Designing an antibody against a bacterial DUF2190 domain-containing protein

The target is a bacterial protein containing a DUF2190 domain, and the sequence used here may cover only that domain.

Target: MTALTEDKQIELQDGVEKAFPVAASQKIFGGALACVNAAGYALEGSDTAALIFQGIAMNQKDNSSGANGDLDVVIRRKGLVKVILDTAITQANVGDKVYLVDDQTVDVVGETTNDILCGVIVGYIDSTHAWIDIEPAVNQAS

The binder is an antibody Fv, numbered sequentially along each chain.

Starting heavy (VH) and light (VL) chains: VH: EVQLQQSGAEVVRSGASVKLSCTASGFSISNYYMHWVKQRPEKGLEWIGWIFGETEIIYVPKFQGKATMTADTSSNTAYLQLSSLTSEDTAVYYCNARLGLFGGKAEYWGQGTLVTVSA VL: DIVMTQSQKFMSTSVGDRVSITCKASQNIRYKLAWYQQKPGQSPKLMIYSADKRYTGVPDRFTGSGSGTDFTLTISNMQSEDLADYFCQQAFNYPWTFGAGTKLELK

Structure prediction before any mutation:
């Protein structure tokens, strides 16, 4: 029997931030757009196959000399983040999905290879900068 | 056909100014970062800056005060003005249109304009 | 400013050879490196971006490699039309800067 028959005491977190073990030989800067690889270890965001976007790294973690999971990084999974656009945008791009280029740079549809969603544009700043909402991308996991 | 056509070679006196043009056909410059690049023999390539639209401009600090970039999107033309010319300004100047900041996307180059500064 | 160093100004080669051109950055630029080809009397032509990605229309014999500070452009099966100047350029921080170039010449 798998369904509850009485009240359960629940371990709970608010889910805004979560610690992830860092991949071997990786350095992650605070403020980075961050992913996990196929093995589930955190690393900087990039246009690389099999990465899954997780959010924004809250602090630098330098696992350059370490094995998988020797350090953890706290990743913030909600919020608006200012990012760099590789392809020029205008006010008309508000509402558009954006995809990872690197740990601070994103691009519009049709301009990346692996199309790793990292957010939706919610604010235009100039042709090279926008506010993005990361929560839609974090919620689409796998 | 996509093309960036630059204005012809210039011979100008030291202390004068010159204004170079770069006209696009086959695409609108309003959608591209319009870069300018200086090339001297033996000194290689130096990035001057870019203009996007008519108002968003980045200069390399050494070219502030020397170079002025403008653009007229209605004529599909970018301009580079060089002021207070010296022998150090003798070079070929390229315009370069880029769809993205970091490469890999559409990128076009003009044929270059030789500017020669006479004493 | 980030200094891009191409230690060899000239390289002698022959058709069919494998040629490697190196570029060293004065600081970690990760993978933010491009390679340009320039033939006499012509404008530069983008060959490689993001350290190892070929631009549209660039033949398979051109290969970029490296990350961080040490980068290499390799031309396998060298062809006569590949005789040119080759420049690296970083796009990690403003101002974007170029190497001084490496000229390929016939032996």
């Amino acid at each position: 029997m798998t369904a509850l028959t009485e009240d359960k005491q629940i371990e709970l977190q608010d889910g805004v931030e979560k610690a992830f073990p860092v991949a071997a030989s990786q350095k992650i800067f605070g403020g980075a757009l961050a992913c996990v690889n196929a093995a589930g270890y955190a690393l900087e965001g990039s246009d690389t196959a099999a990465l899954i976007f997780q959010g924004i790294a809250m602090n630098q973690k330098d696992n350059s000399s370490g094995a998988n999971g020797d350090l953890d990084v706290v990743i913030r999974r909600k919020g608006l983040v200012k990012v760099i656009l590789d392809t020029a945008i205008t006010q008309a791009n508000v509402g558009d999905k954006v995809y990872l280029v690197d740990d601070q740079t994103v691009d519009v549809v049709g301009e990346t290879t692996n199309d790793i969603l990292c957010g939706v544009i919610v604010g235009y700043i100039d042709s090279t900068h926008a506010w993005i909402d990361i929560e839609p991308a974090v919620n689409q996991a796998s | 056909e996509v093309q960036l056509q630059q204005s012809g070679a210039e011979v100008v006196r030291s202390g004068a100014s010159v204004k170079l043009s770069c006209t696009a056909s086959g695409f609108s410059i309003s959608n591209y970062y319009m870069h300018w690049v200086k090339q001297r023999p033996e000194k290689g390539l130096e990035w001057i800056g870019w203009i996007f639209g008519e108002t968003e401009i980045i200069y390399v600090p050494k070219f502030q005060g020397k170079a002025t970039m403008t653009a007229d999107t209605s004529s599909n033309t970018a301009y580079l003005q060089l002021s207070s010319l010296t022998s150090e300004d003798t070079a070929v100047y390229y315009c370069n249109a880029r769809l993205g900041l970091f490469g890999g996307k559409a990128e076009y180059w003009g044929q270059g304009t030789l500017v020669t500064v006479s004493a | 400013d980030i200094v891009m160093t191409q230690s060899q100004k000239f390289m002698s080669t022959s058709v069919g050879d494998r040629v490697s051109i190196t570029c060293k950055a004065s600081q970690n630029i990760r993978y933010k490196l491009a390679w340009y080809q320039q033939k006499p009397g012509q404008s530069p032509k983008l060959m490689i971006y993001s350290a190892d990605k070929r631009y549209t229309g660039v033949p398979d014999r051109f290969t970029g490699s490296g990350s961080g500070t040490d980068f290499t452009l390799t031309i396998s099966n060298m062809q006569s039309e590949d005789l040119a100047d080759y420049f690296c350029q970083q796009a990690f921080n403003y101002p974007w800067t170029f190497g001084a170039g490496t000229k390929l010449e016939l032996k």

The site consists largely of target loops around Asp86, Asp102 and Ser127, with acidic side chains alongside small polar and hydrophobic ones. Below, residues labelled heavy or light belong to the antibody, and the rest belong to the target. All structures and changes in binding come from computation, not experiment. Each variant is built on, and compared with, the working design, meaning the best so far.

1. Heavy G100Y puts an aromatic ring in CDR-H3, where glycine only grazes Asp86 and Thr87. Predicted affinity falls, and the variant has no reliable binding pose. The loop may need glycine's flexibility or lack room for a ring, so the starting design stays.

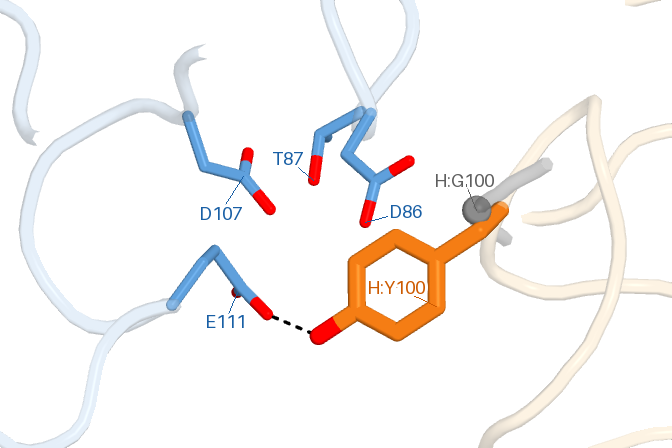
Heavy G100Y near Asp86, Thr87, Asp107 and Glu111, with the old side chain gray, the new one orange and target residues blue, as in all close-ups. Only one of the repeated predictions is pictured each time, with dashes for its possible hydrogen bonds; only those that persist from model to model count as bonds in the text.

2. Heavy L99I alters the neighbouring leucine, which lightly touches Asp86, Thr87, Ala88 and Glu111. The mutation is expected to reduce affinity and is dropped. No dependable pose emerges, perhaps because isoleucine branches close to the backbone and restricts the loop's shape.

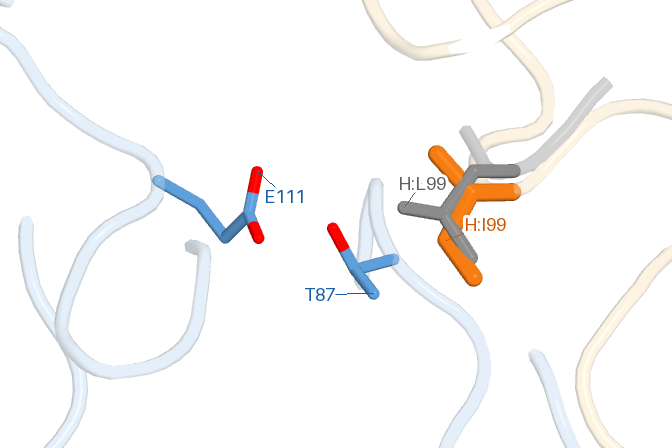
Heavy L99I beside Thr87 and Glu111.

3. Heavy F102R replaces a CDR-H3 ring that rests against Ile84, Asp86 and Thr105, at a position whose backbone hydrogen-bonds to Asp86. This is predicted to be damaging, and the complex cannot be modelled with confidence. Despite the acidic surroundings, this spot probably suits a hydrophobic ring better than a positive charge, so phenylalanine stays.

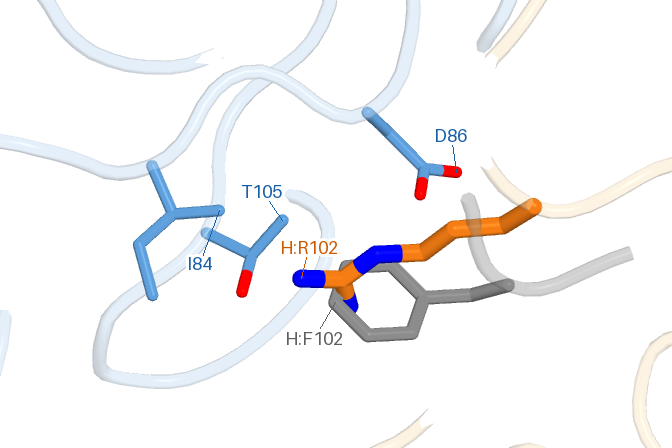
Heavy F102R with Ile84, Asp86 and Thr105.

4. Heavy G100L and heavy L101I are made together. The glycine brushes Asp86 and Thr87, while the leucine lies against Thr128 and hydrogen-bonds to Asp86 through its backbone. The pair is predicted to weaken binding and is discarded. The pose is uncertain, and either added bulk or altered branching could disturb the backbone that holds Asp86.

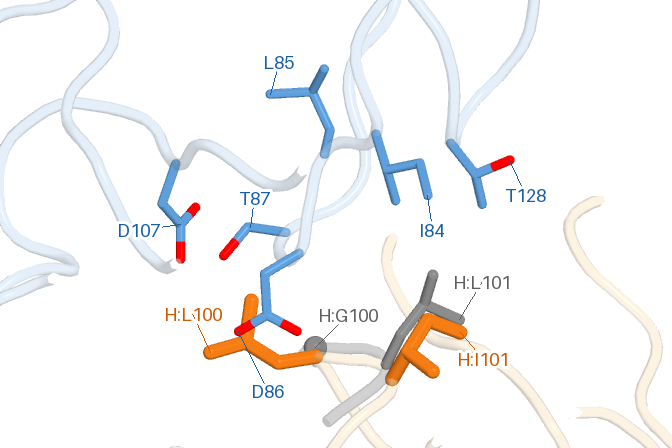
Heavy G100L and L101I overlaid on the working design's pose, near Asp86, Thr87 and Thr128.

5. Heavy L99F and heavy G100M enlarge two residues that only skim Asp86, Thr87 and their surroundings. Predicted affinity falls, again without a trustworthy pose, and neither is kept. Every replacement of heavy Gly100 so far accompanies a loss, which suggests a need for glycine, although only tyrosine is tested alone.

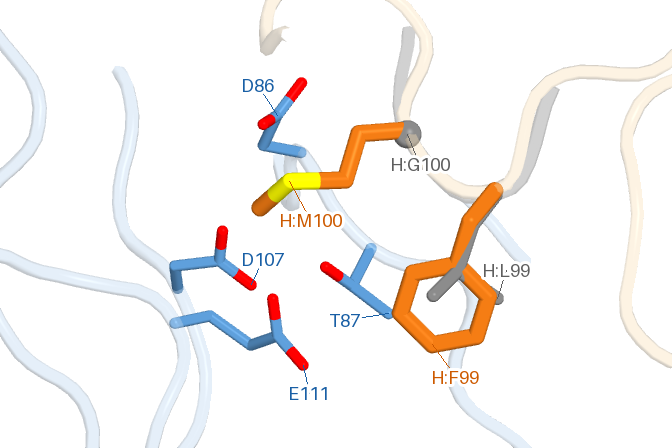
Heavy L99F and G100M overlaid on the working design's pose, near Asp86, Thr87, Asp107 and Glu111.

6. Light K32R changes a CDR-L1 lysine that forms a salt bridge with Asp102. Predicted affinity rises sharply, and this variant becomes the working design. The arginine pairs with Asp86 and hydrogen-bonds to Thr105, and heavy Lys105 gains a salt bridge with Glu111, while contacts around Thr128 rearrange. Arginine's broad guanidinium group can engage several oxygens at once, which probably suits this acidic, polar patch.

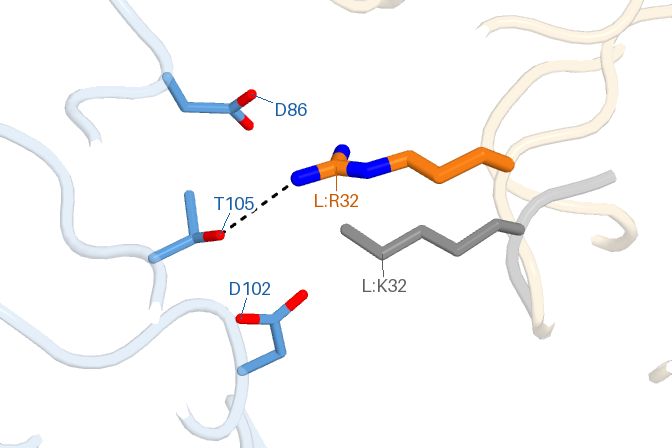
Light K32R among Asp86, Asp102 and Thr105.

7. Heavy L99A is combined with light Y31F. The leucine now sits against Thr87 and shares a backbone hydrogen bond with Ala88, and the CDR-L1 tyrosine both touches and hydrogen-bonds to Asp102. Together they are expected to reduce affinity, so both are left behind. Alanine preserves the backbone bond but loses the Thr87 packing, while phenylalanine contacts Val101 and Asp102 without a hydroxyl to donate a bond. Either loss could be responsible.

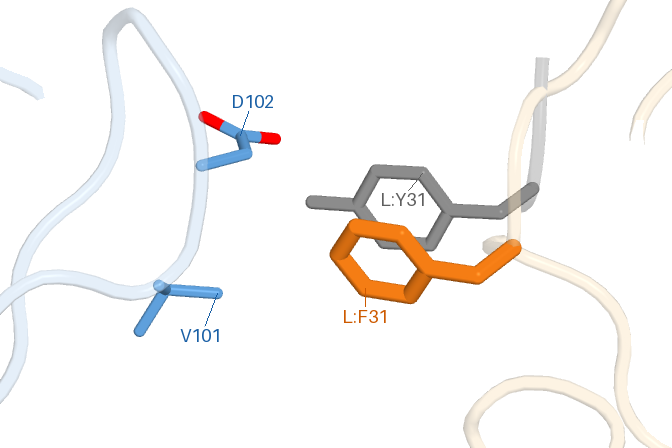
Light Y31F next to Val101 and Asp102.

8. Heavy Y33F comes with heavy L99E. The CDR-H1 tyrosine lies against Ala88 and Ser127 and hydrogen-bonds to Ser127 and Thr128, and the leucine contacts Thr87 and Ala88. The combination is predicted to be severely damaging and is rejected. Phenylalanine touches Ala88 and Thr128 but makes neither hydrogen bond, and glutamate barely reaches Asp86 and Thr87. The missing hydroxyl and a negative charge facing an acidic surface are both plausible causes.

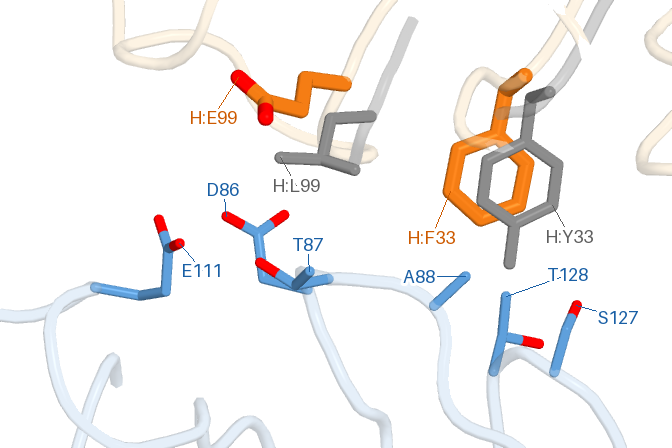
Heavy Y33F and L99E with Asp86, Thr87, Ala88, Glu111, Ser127 and Thr128.

9. Heavy N31F changes a CDR-H1 asparagine that grazes Ala88, and light R30K changes a CDR-L1 arginine paired with Glu44 and Asp103. Predicted affinity falls, leaving the working design as it is. The phenylalanine finds no lasting contact, and lysine keeps both salt bridges. Heavy Tyr33 and heavy Lys105 each lose a hydrogen bond, but the contacts do not clearly identify a cause.

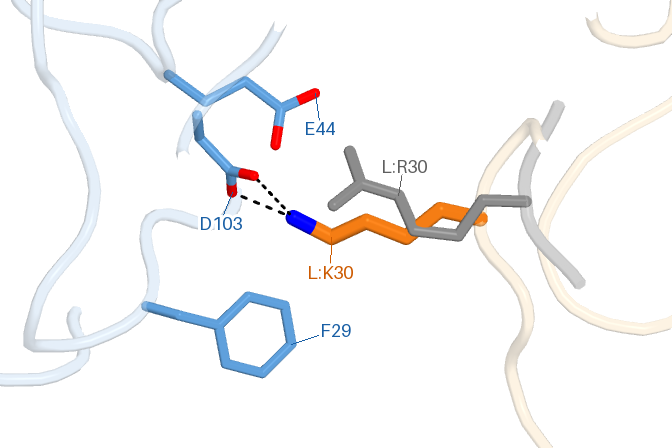
Light R30K with Phe29, Glu44 and Asp103.

10. Heavy F52V shrinks a CDR-H2 ring lying against Ala88 and Ser127. Its partner, heavy L101N, puts a polar side chain at the position that touches Thr128 and bonds to the Asp86 backbone. The pair is predicted to weaken binding greatly and is set aside. No reliable pose remains, possibly because hydrophobic surface is removed in two places at once.

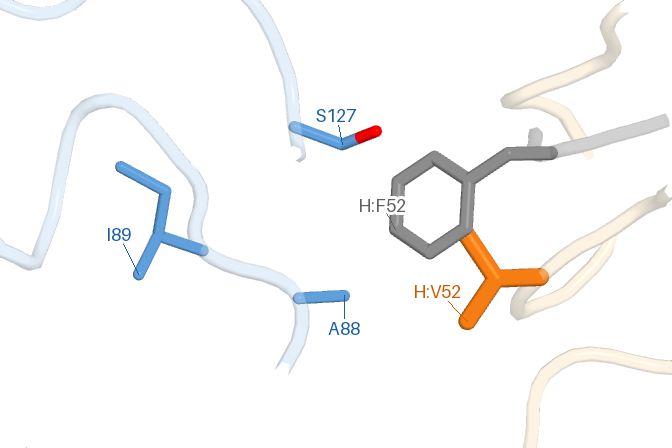
Heavy F52V near Ala88, Ile89 and Ser127.

11. Heavy Y33W and heavy L99K revisit the tyrosine bonded to Ser127 and Thr128 and the leucine against Thr87 and Ala88. They are predicted to be advantageous, and both enter the working design. Tryptophan spreads across Thr87, Ala88, Ser127 and Thr128 and retains a hydrogen bond to Ser127. Lysine makes only glancing contact, though its charge complements the site. The broader ring is an appealing explanation, but the two effects cannot be separated.

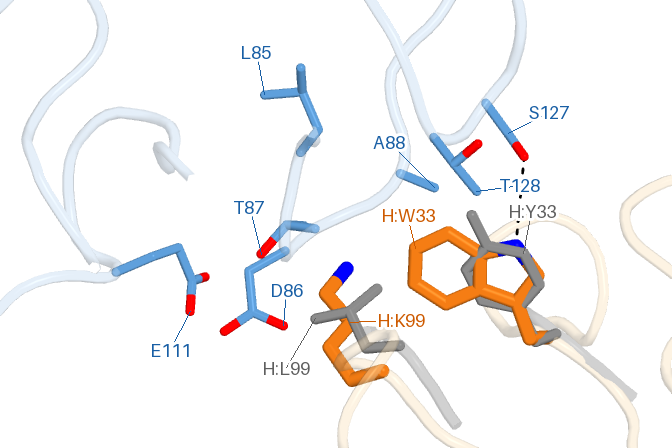
Heavy Y33W and L99K with Asp86, Thr87, Ala88, Glu111, Ser127 and Thr128.

12. Heavy W33D puts aspartate in place of the tryptophan covering Thr87, Ala88, Ser127 and Thr128. Predicted affinity falls steeply, with no credible pose, and tryptophan is retained. A short acidic side chain probably cannot cover this surface and may be repelled by nearby Asp86.

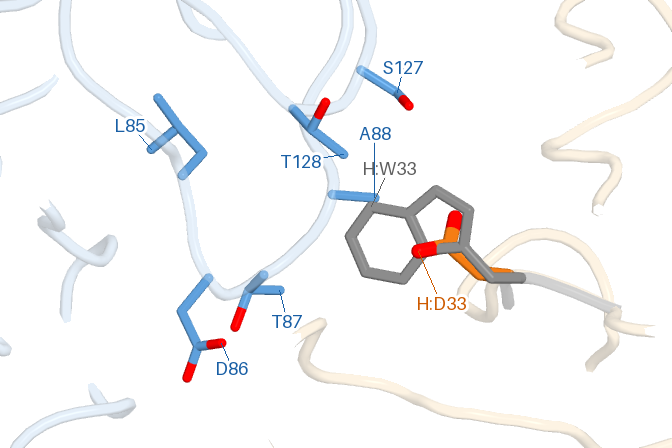
Heavy W33D beside Asp86, Thr87, Ala88, Ser127 and Thr128.

13. Heavy G103L in CDR-H3 and light A91L in CDR-L3 enlarge two residues with no steady hold on the target. The pair is expected to enhance affinity and is carried forward. Heavy Leu103 nestles against Asp86 and Val101, and its backbone hydrogen-bonds to Asp86. Light Leu91 stays out of regular contact. The new packing is the likelier source of the gain, although an indirect effect from the light chain remains possible.

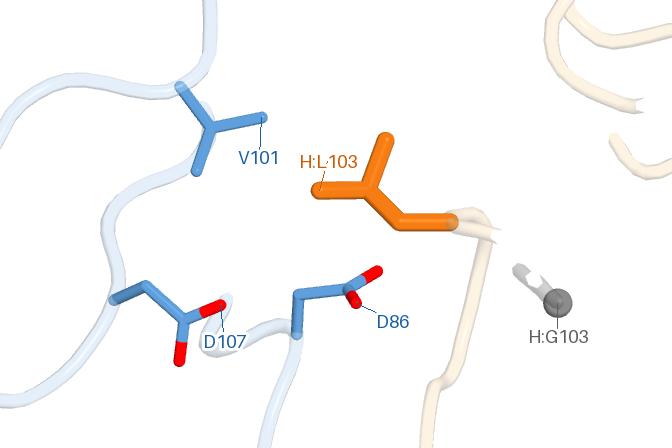
Heavy G103L with Asp86, Val101 and Asp107.

14. Heavy I57T in CDR-H2 and heavy A106S in CDR-H3 introduce hydroxyls at positions that make no consistent target contact. Predicted affinity rises, and the working design takes both. Neither new residue engages the target steadily, so the contacts leave this gain unexplained.

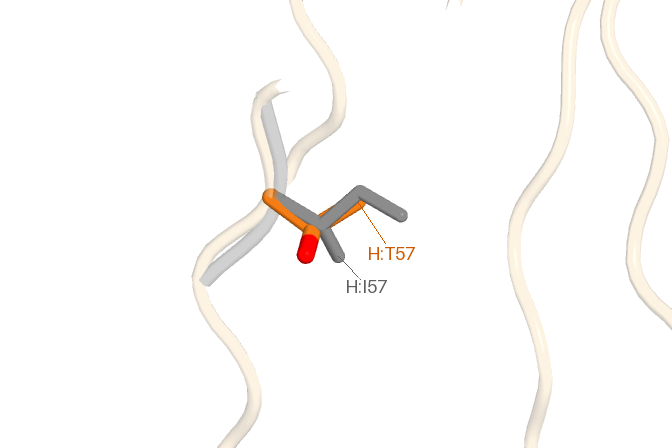
Heavy I57T, with no target residue close enough to be drawn.

15. Heavy W33L and heavy L103G trim the tryptophan that now spans Asp86, Thr87, Ala88, Ser127 and Thr128, and the leucine against Asp86 and Val101. This is predicted to weaken binding, and neither is adopted. Heavy Leu33 reaches only Ala88, and heavy Gly103 loses its hold on the target. A new salt bridge from heavy Lys99 to Glu111 apparently cannot make up for the lost packing and hydrogen bonds.

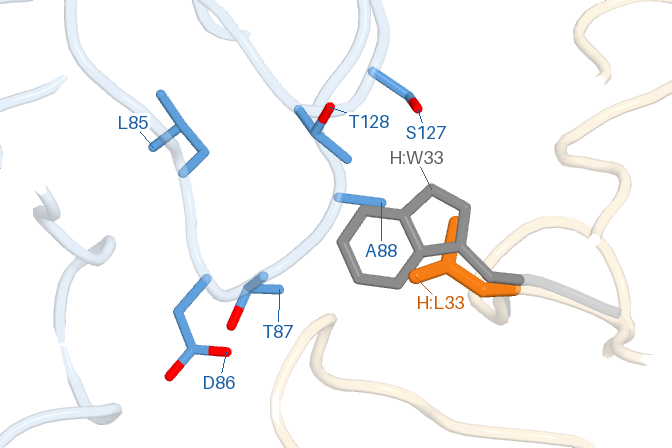
Heavy W33L with Asp86, Thr87, Ala88, Ser127 and Thr128.

The best design overall is variant 14, carrying heavy Y33W, I57T, L99K, G103L and A106S with light K32R and A91L. Its interface is modelled with confidence, and its predicted affinity is far above that of the starting design.

Final sequences: VH: EVQLQQSGAEVVRSGASVKLSCTASGFSISNYWMHWVKQRPEKGLEWIGWIFGETETIYVPKFQGKATMTADTSSNTAYLQLSSLTSEDTAVYYCNARKGLFLGKSEYWGQGTLVTVSA VL: DIVMTQSQKFMSTSVGDRVSITCKASQNIRYRLAWYQQKPGQSPKLMIYSADKRYTGVPDRFTGSGSGTDFTLTISNMQSEDLADYFCQQLFNYPWTFGAGTKLELK

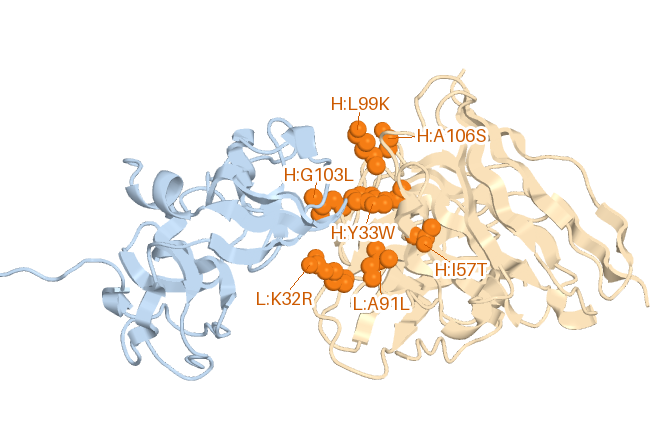
The final complex, with the target pale blue, the antibody pale orange and the side chains that differ from the start shown as orange spheres.

The predictions favor a binder that surrounds Asp86 with backbone hydrogen bonds from heavy Leu101, Phe102 and Leu103, while their hydrophobic side chains cover Thr128, Ile84 and Val101, respectively. They favor a broad aromatic that can also hydrogen-bond at heavy position 33, with heavy Trp50 and Phe52 helping to cover the patch from Ala88 to Ser127 and Thr128.

Positive charges meet the acidic residues: heavy Lys105 pairs with Asp86, Asp107 and Glu111, and light Arg30 with Glu44 and Asp103. Light position 32 prefers arginine to lysine; in the final model it bonds to Thr105 and pairs with Asp102, which also accepts a hydrogen bond from light Tyr31.

The predictions argue against aspartate at heavy 33, isoleucine at heavy 99, bulk at heavy 100 and arginine at heavy 102. With less certainty, since the mutations come in pairs, they also discourage an acid at heavy 99, shrinking heavy 52 or 103, replacing heavy Leu101, and giving up the hydrogen-bonding groups at heavy 33 and light 31.